Shaping a nanobody against a YjbQ family protein

The target is a YjbQ family protein from an Oscillospiraceae bacterium: MLDRKYLRTQKQGLYEITDEVKDSVAKSGIKDGLCIVHCPHSDAGVLITSFWDPLGHEDIIDDFDRIMPSKVNYQFEGDPVKASAHSKSAIAGVSLDLIISDGELKLGSSQGIFFAEYLEGVEREYLISCIE

The starting binder is a nanobody: EVQLVESGGGLVQAGESLRLSCAASGSISNFRMLGWYRQPPGKQREGVAAIFSDGGLEYAESVKGRFAISKANAKNTVYLQMNSLRPEDTAVYYCKVYQRRNFYWGQGTQVTVSS

Predicted complex (target, then binder):
Amino acid sequence: MLDRKYLRTQKQGLYEITDEVKDSVAKSGIKDGLCIVHCPHSDAGVLITSFWDPLGHEDIIDDFDRIMPSKVNYQFEGDPVKASAHSKSAIAGVSLDLIISDGELKLGSSQGIFFAEYLEGVEREYLISCIE
Amino acid sequence: EVQLVESGGGLVQAGESLRLSCAASGSISNFRMLGWYRQPPGKQREGVAAIFSDGGLEYAESVKGRFAISKANAKNTVYLQMNSLRPEDTAVYYCKVYQRRNFYWGQGTQVTVSS
């Protein structure tokens, strides 16, 4: 079953979606299986990191900018910020495969699920599909 | 808004123990993370110990085996038992909690360990 979610991002950063994914798992009724979280954007992503370390989230975004800078020339015929976001999306990834066991999402104690925004903020979509 | 009040700090000799308490203004059973941080003189604040809602524990490497974090949900209190204290443990200790995508800090309690 496909569960389509929306959020409005404000700026580059990590936006926690753990509760939304857990609610989708609970709604699915699946006891043991997979939960797939997919970002259908080429300039955003999804990832797992510590939920209780917001300065570390800033470090992650800063590290992405060090590797894939937004203020350099690209062959892309648009805004360099957008070109950089494509690279960040491609490298960091757009999908998560998560484990459902005993009707629960299996995350480590400190893990959260995050939508990663690489632009200045827009309405975004992500998809959740729980299977067998 | 959650208010946190730390207590139990003080001056002790190396090798002694202290127990810190952090009383919360509301129920702590809904907090996703409860933890202790410390700021040594002239240094950045650093994580010491955390307890998560699923019972998971994390400790800084420098305190493993000497410190123990715990909580009492009925008392809305999180504790830090500090054994075998060293002068390097001298710091202001802060309680921190995470609830509904927000972090809340206490005002801190001073721990001074003399040699």
């Amino acid at each position: 079953m496909l569960d389509r979610k929306y959020l409005r991002t404000q700026k580059q950063g990590l936006y926690e979606i753990t509760d939304e994914v857990k609610d989708s798992v609970a709604k699915s009724g699946i006891k043991d299986g997979l939960c797939i979280v997919h970002c259908p954007h080429s300039d955003a992503g999804v990832l797992i990191t510590s939920f209780w370390d917001p300065l570390g989230h800033e470090d992650i975004i800063d590290d992405f900018d060090r590797i894939m800078p937004s203020k350099v020339n690209y062959q892309f015929e648009g805004d360099p910020v957008k070109a950089s976001a494509h690279s960040k999306s491609a490298i960091a990834g757009v999908s998560l495969d998560l484990i459902i066991s005993d009707g629960e999402l299996k995350l480590g104690s400190s893990q959260g699920i995050f939508f990663a925004e690489y632009l200045e903020g827009v309405e975004r979509e992500y998809l959740i599909s729980c299977i067998e | 808004e959650v208010q946190l009040v730390e207590s139990g700090g003080g001056l002790v000799q190396a090798g002694e123990s202290l127990r810190l308490s952090c009383a919360a203004s509301g129920s702590i059973s809904n907090f996703r993370m409860l933890g202790w941080y410390r700021q040594p003189p002239g240094k950045q604040r650093e994580g010491v110990a955390a307890i998560f809602s699923d019972g998971g524990l994390e400790y800084a490497e420098s305190v493993k085996g000497r410190f123990a974090i715990s909580k009492a949900n009925a008392k809305n209190t999180v504790y830090l038992q500090m054994n075998s204290l060293r002068p390097e443990d001298t710091a202001v200790y802060y309680c921190k909690v995470y609830q509904r995508r927000n972090f809340y800090w206490g005002q801190g309690t001073q721990v001074t360990v003399s040699s």

Residues are numbered sequentially along each chain, not by an antibody scheme. The site includes the target's Glu16, on a strand, an aromatic loop carrying Phe51 and Trp52, and a loop carrying Ser109 and Ser110. At the start, the binder's Arg32 and Met33 in CDR1 lie against the aromatic loop, CDR2 spans both loops, and CDR3 reaches Glu16 and its surroundings.

All structures and binding changes here come from a computational model, not from measurement. Each variant is built on, and compared with, the working design, the best one so far.

How does Leu34Ala/Gly56Ile change predicted affinity for the target? It probably lowers it, and the model cannot place the variant reliably. The binder's Gly56 only grazes target Ser109, and Leu34 makes no lasting contact, so lost contacts explain little. Shrinking Leu34 may loosen the nanobody's own core.

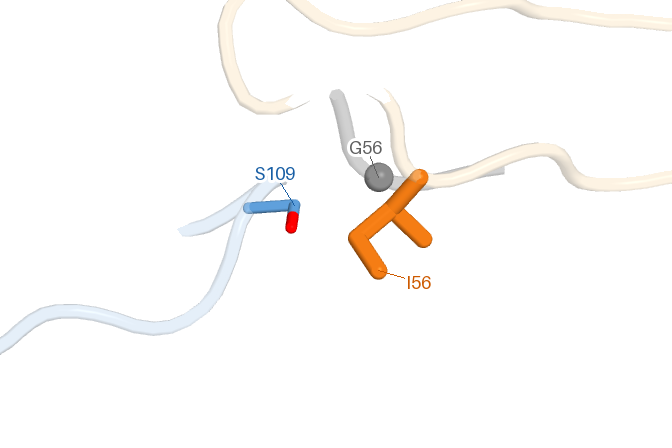
Gly56Ile beside target Ser109, with the old residue in gray, the new in orange and the target in blue. Each close-up shows one of several predicted models, with close polar atoms joined by dashes; the text follows the consensus of the predictions, so the two can differ.

Is Arg32His/Phe52Trp/Glu58Asp/Tyr98Phe predicted to improve on the working design? No, it is a large step backward, with no dependable binding position. In the working design, Arg32 forms a salt bridge with target Glu16, Tyr98 hydrogen-bonds to the same acid, and Glu58 bonds to target Ser110. The binder's Phe52 rests against both target loops. All of these are disturbed at once, so no single swap can be blamed.

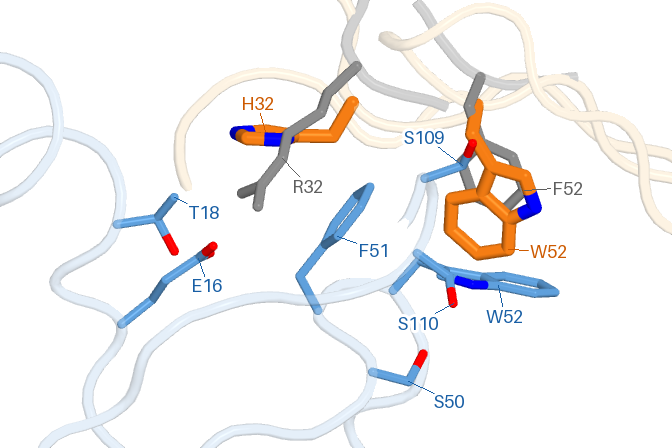
Phe52Trp and Arg32His laid onto the earlier pose, near target Glu16, Phe51, Trp52, Ser109 and Ser110.

Does Arg32Gln/Phe52Met push predicted affinity up or down? Sharply down, and the binder's placement becomes uncertain. Glutamine can hydrogen-bond but has no charge to pair with target Glu16. Methionine is hydrophobic but lacks a flat ring to set against target Phe51 and Trp52. Either loss could matter.

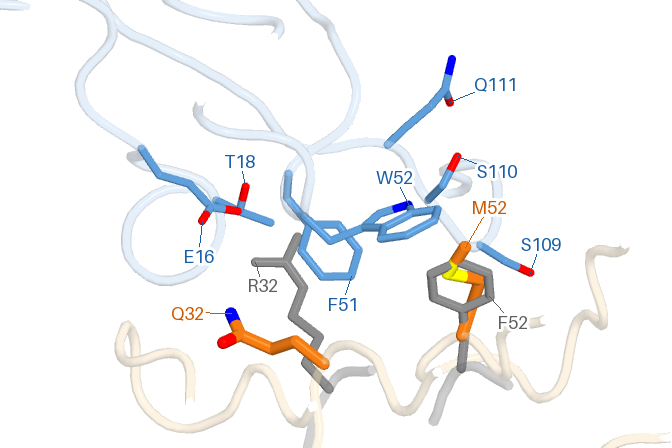
Phe52Met and Arg32Gln laid onto the earlier pose, near target Glu16, Phe51 and Trp52.

If Tyr98Gln/Arg101Ser goes in, does predicted binding drop? No, it rises greatly, and this becomes the working design. In CDR3, Gln98 stays against target Phe51 but gives up the tyrosine's bond to Glu16. Ser101 trades the arginine's links to target Glu16 and Glu20 for a backbone hydrogen bond to Asp19, on a helix.

Elsewhere, the binder's framework Tyr37 gains a hydrogen bond to the backbone of target Trp52, and Gln44 meets target Leu55. The binder's Phe103 leaves target Trp52 and Pro54, while Arg32 comes close to the like-charged target Lys22. The smaller side chains may let the whole nanobody settle differently, though the two swaps cannot be credited separately.

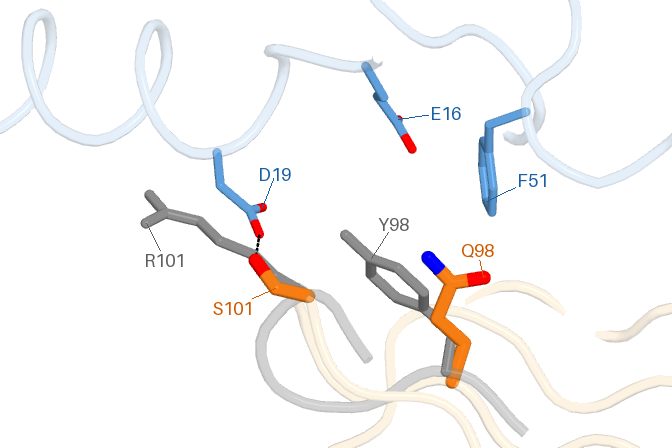
Arg101Ser and Tyr98Gln near target Glu16, Asp19 and Phe51, with the old binder laid onto the new pose.

Does Phe31Val/Gly56Ile/Leu57Thr/Phe103Glu enhance modelled binding? Yes, it does, and all four swaps join the working design. Ile56 now leans on target Ser109, while the binder's Asp54 stops pressing against that serine but keeps its hydrogen bond. The other three positions have no persistent target contact before or after. The contacts therefore leave the source of the gain unclear.

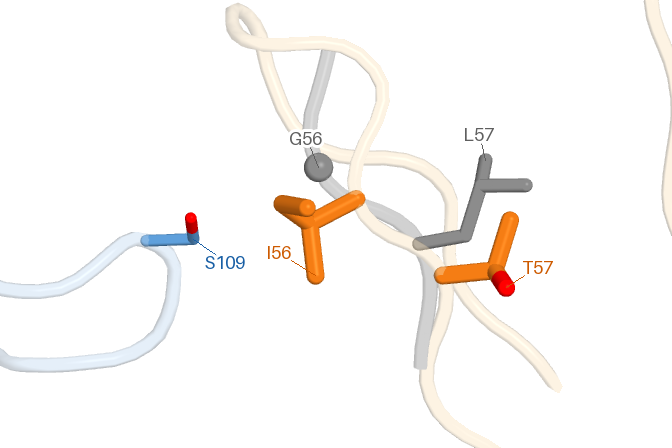
Gly56Ile and Leu57Thr near target Ser109.

What does Arg32Asn/Met33Val/Asp54Thr/Ile56Phe do to predicted affinity? It probably lowers it a great deal, and no convincing complex emerges. Asparagine cannot replace Arg32's salt bridge to target Glu16, and valine has less reach than Met33 toward target Phe51 and Trp52. Both CDR2 swaps also alter residues that meet target Ser109.

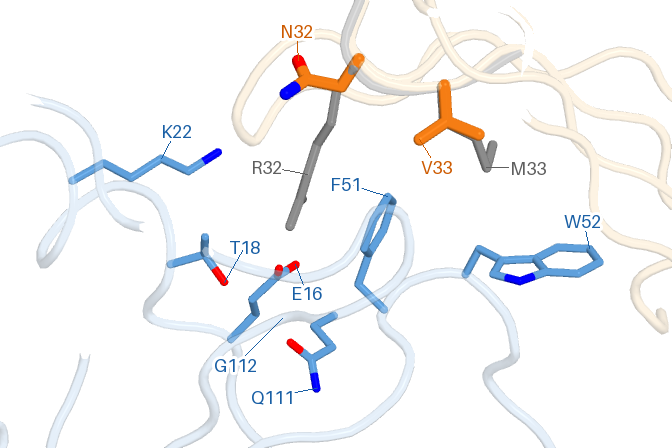
Arg32Asn and Met33Val laid onto the earlier pose, near target Glu16, Lys22, Phe51 and Trp52.

Is Ser29Ala/Gln99Arg expected to be an improvement? No, it is roughly equal, and the working design stays. Neither position engages the target before or after. A positive charge added to CDR3 seems to offer little when it finds no partner.

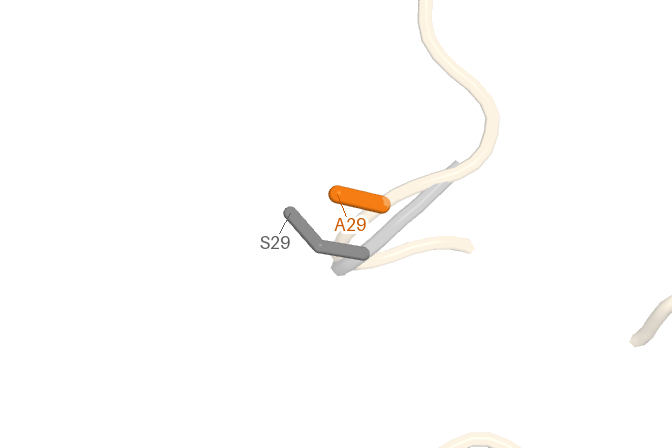
Ser29Ala, with no target residue close enough to draw.

Which way does Ala50Gly/Glu58Tyr/Arg100His/Ser101Tyr move predicted affinity? Far down. Gly50 loses the alanine's contact with target Trp52. Tyr58 still touches that ring but lacks the hydrogen bonds Glu58 makes to target Trp52 and Ser110. His100 bonds to target Asp19 but forfeits Arg100's salt bridges to Asp19 and Asp23.

Tyr101 does spread across target Asp19, Glu20 and Asp23, and Arg32 reaches target Thr18, but Ile56 and Gln98 lose their contacts. The added surface apparently cannot repay the lost charge pairing and close fit.

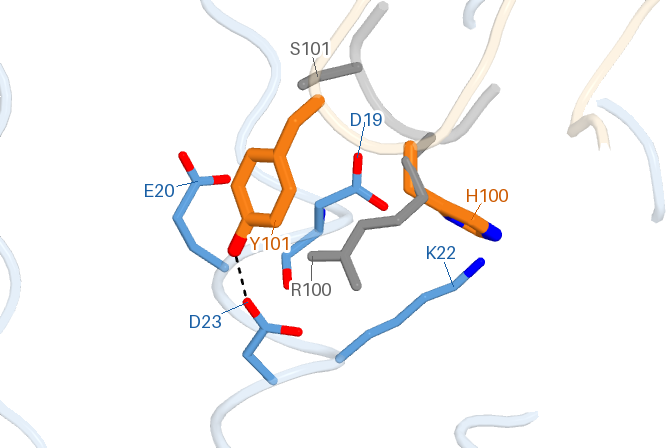
Ser101Tyr and Arg100His near target Asp19, Glu20, Lys22 and Asp23.

With Phe52Trp/Asp54His, does modelled binding go down? Yes, steeply, and the model finds no trustworthy fit. Tryptophan is aromatic but may be too bulky for the space the binder's Phe52 fills between the two target loops. Histidine may also fail to reproduce Asp54's hydrogen bond to target Ser109.

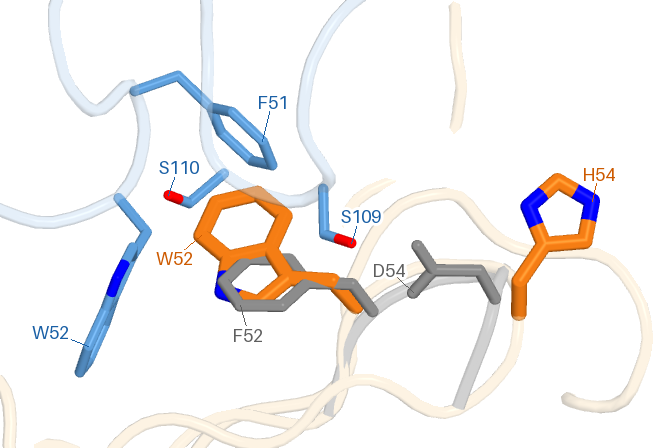
Phe52Trp and Asp54His laid onto the earlier pose, near target Phe51, Trp52, Ser109 and Ser110.

Does Phe52Ile/Ile56Tyr/Gln98Met/Ser101Gly strengthen predicted binding? No, it weakens it greatly. Ile52 reaches only target Phe51, abandoning Trp52, Ser109 and Ser110. Tyr56 and Met98 keep their predecessors' contacts, while Gly101 retains only the backbone bond to target Asp19, where serine also bonds through its side chain.

The binder's Met33 loses touch with target Trp52, Glu58 its hydrogen bond to that residue, and Arg100 its salt bridge to Asp19. This suggests that the phenylalanine ring helps hold neighboring contacts in place, though the other swaps may contribute.

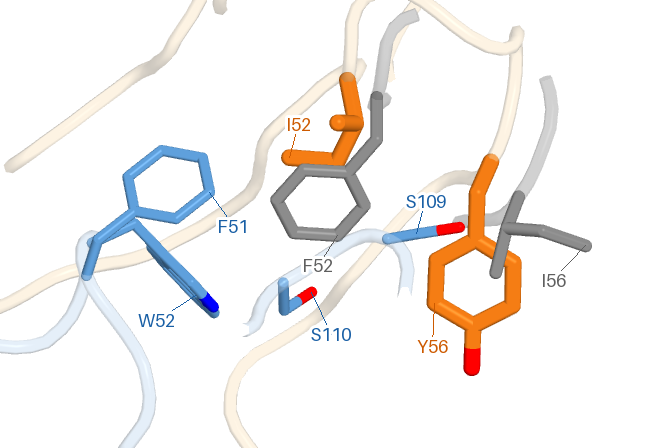
Phe52Ile and Ile56Tyr near target Phe51, Trp52, Ser109 and Ser110.

How does Ala50Gln/Ile56Lys/Glu58Arg/Ser101Asn affect expected affinity? It probably cuts it heavily, leaving the docking unresolved. Glutamine may crowd target Trp52, where Ala50 fits closely. Arginine mainly donates hydrogen bonds, making it a doubtful substitute for Glu58, an acceptor. The contacts with target Ser109 and Asp19 are put at risk too.

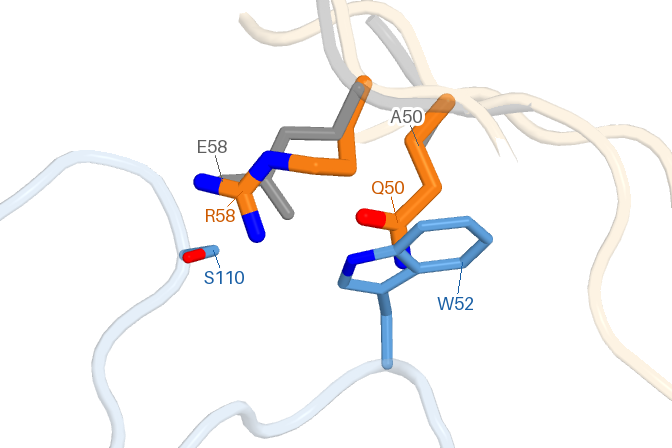
Glu58Arg and Ala50Gln laid onto the earlier pose, near target Trp52 and Ser110.

Does the model rate Arg32Gly/Phe52Ile above the working design? No, far below, and it settles on no clear binding mode. Glycine removes the side chain that pairs with target Glu16 and lies against Phe51. Isoleucine again replaces a ring that spans both target loops. Ending Arg32's closeness to target Lys22 does not seem to compensate.

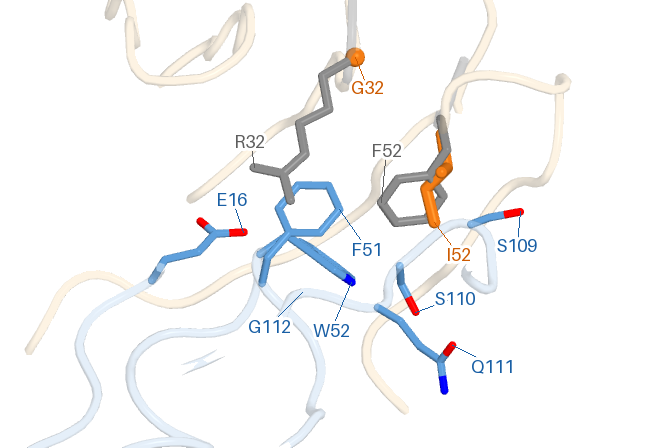
Phe52Ile and Arg32Gly laid onto the earlier pose, near target Glu16, Phe51 and Trp52.

Does Gly55Asp/Gln99Arg send predicted affinity up or down? In neither direction, it seems, so neither swap is kept. Both positions sit beside binder residues that touch the target, yet neither forms a lasting contact itself, with or without a charge.

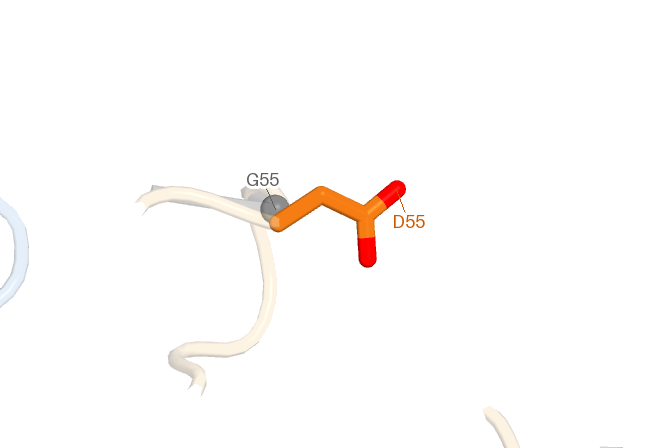
Gly55Asp, with no target residue near enough to show.

If Asn30Gly/Ile56Ala is introduced, does predicted binding fall? No, it holds about steady, and the working design is unchanged. Position 30 stays clear of the target, and Ala56 only brushes target Ser109. Isoleucine's fuller contact thus appears dispensable, which cautions against crediting it with the earlier gain.

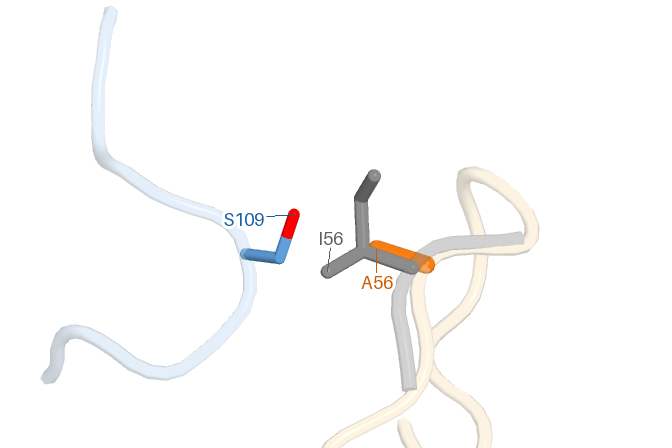
Ile56Ala beside target Ser109.

Does Phe52Leu/Asp54Ile/Ile56Arg/Ser101Asp enhance computed binding? No, it reduces it severely, and the variant's placement cannot be trusted. Leucine lacks the ring that meets target Phe51 and Trp52, and Ile54 has no side-chain group to hydrogen-bond with target Ser109. Asp101 would also bring a negative charge beside target Asp19, where repulsion is plausible.

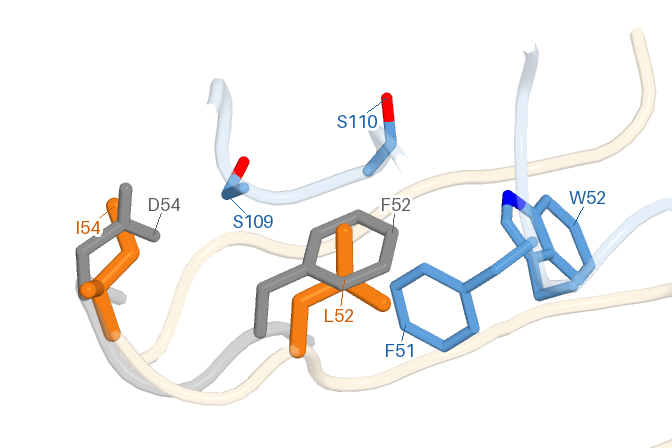
Phe52Leu and Asp54Ile near target Phe51, Trp52, Ser109 and Ser110.

How does Val31Ala/Leu34Val/Gly55Asp/Ile56Ala change predicted affinity? It probably leaves it about the same, and the swaps are not adopted. Only position 56 touches the target, and alanine again just skims Ser109. Valine appears acceptable at position 34, perhaps because it keeps more hydrophobic bulk than the alanine tried earlier.

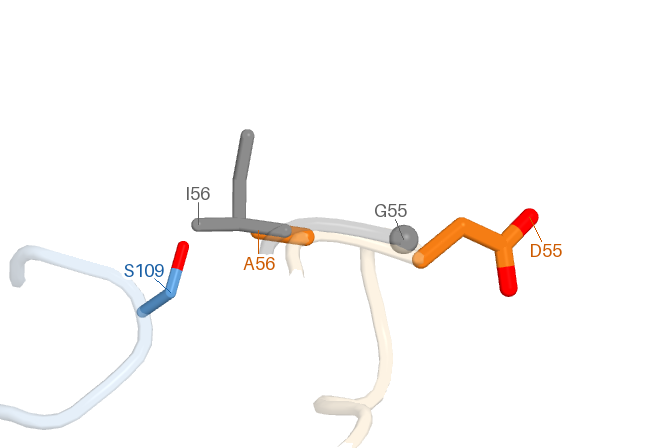
Ile56Ala and Gly55Asp near target Ser109.

Is Arg32Asn/Glu58Arg predicted to beat the working design? No, it is a major setback, with no credible docked arrangement. One swap removes the charge paired with target Glu16, and the other reverses the charge beside target Trp52 and Ser110. The binder's Phe52 is untouched, so that ring alone seems unable to hold the interface.

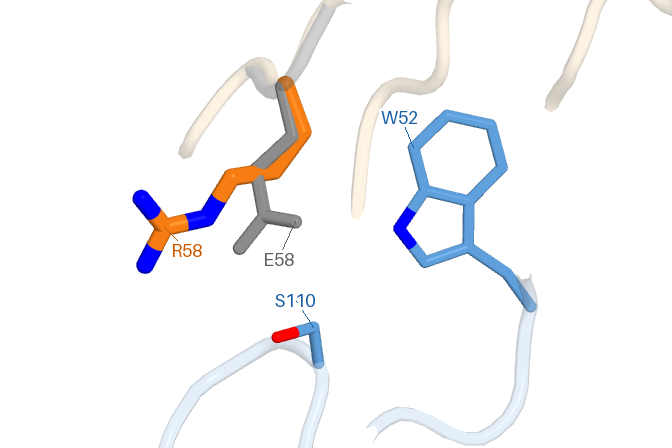
Glu58Arg laid onto the earlier pose, near target Trp52 and Ser110.

Does Asp54Lys/Ser101Thr move modelled affinity up or down? Down. Thr101 preserves serine's hydrogen bonds to target Asp19 and adds close contact with Glu16 and Asp19. Lys54, however, loses the bond to target Ser109 and places a positive charge near target Lys106. That makes the lysine the likelier cause, although it is not tested alone.

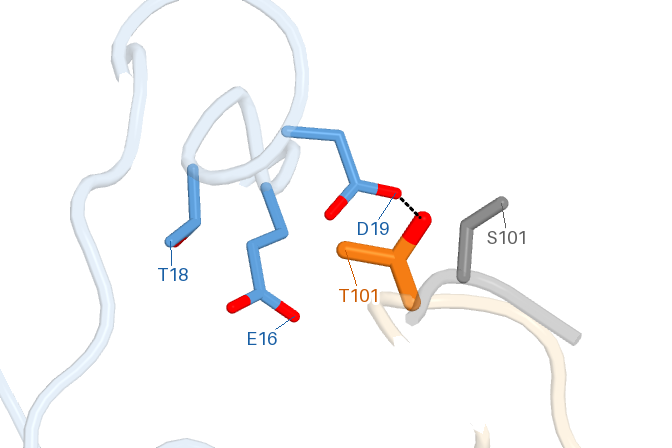
Ser101Thr near target Glu16, Thr18 and Asp19.

The best design overall carries Tyr98Gln/Arg101Ser together with Phe31Val/Gly56Ile/Leu57Thr/Phe103Glu. It is predicted to bind far better than the start, with moderate confidence in the modelled interface.

Its sequence is: EVQLVESGGGLVQAGESLRLSCAASGSISNVRMLGWYRQPPGKQREGVAAIFSDGITEYAESVKGRFAISKANAKNTVYLQMNSLRPEDTAVYYCKVQQRSNEYWGQGTQVTVSS

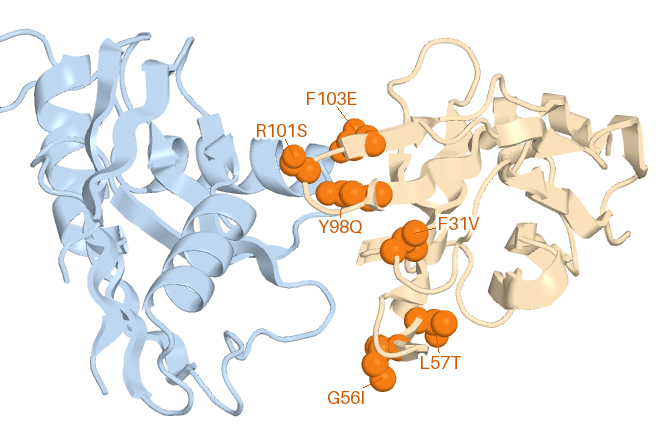
The final complex, with the target pale blue, the binder pale orange and side chains that differ from the start as orange spheres.

So what does this target want from a binder? The predictions favor a close wrap around target Phe51 and Trp52, supplied by the binder's flexible Met33, small Ala50, aromatic Tyr37 and Phe52, and Gln98. They favor hydrogen-bond acceptors, the binder's Asp54 and Glu58, facing target Ser109 and Ser110. For the acidic patch they favor long, positive side chains, with Arg32 on target Glu16 and Arg100 on target Asp19 and Asp23, plus a small hydroxyl-bearing residue at binder position 101.

The predictions argue against replacing the binder's Arg32, Phe52, Asp54 or Glu58. Every variant that does so fares worse, though each carries other swaps too. They also discourage positive charge at binder positions 54 and 58 and, more tentatively, negative charge at 101. Binder positions 29, 30, 31, 55 and 99 accept the swaps tried, and position 56 is predicted to do about as well with alanine as with isoleucine.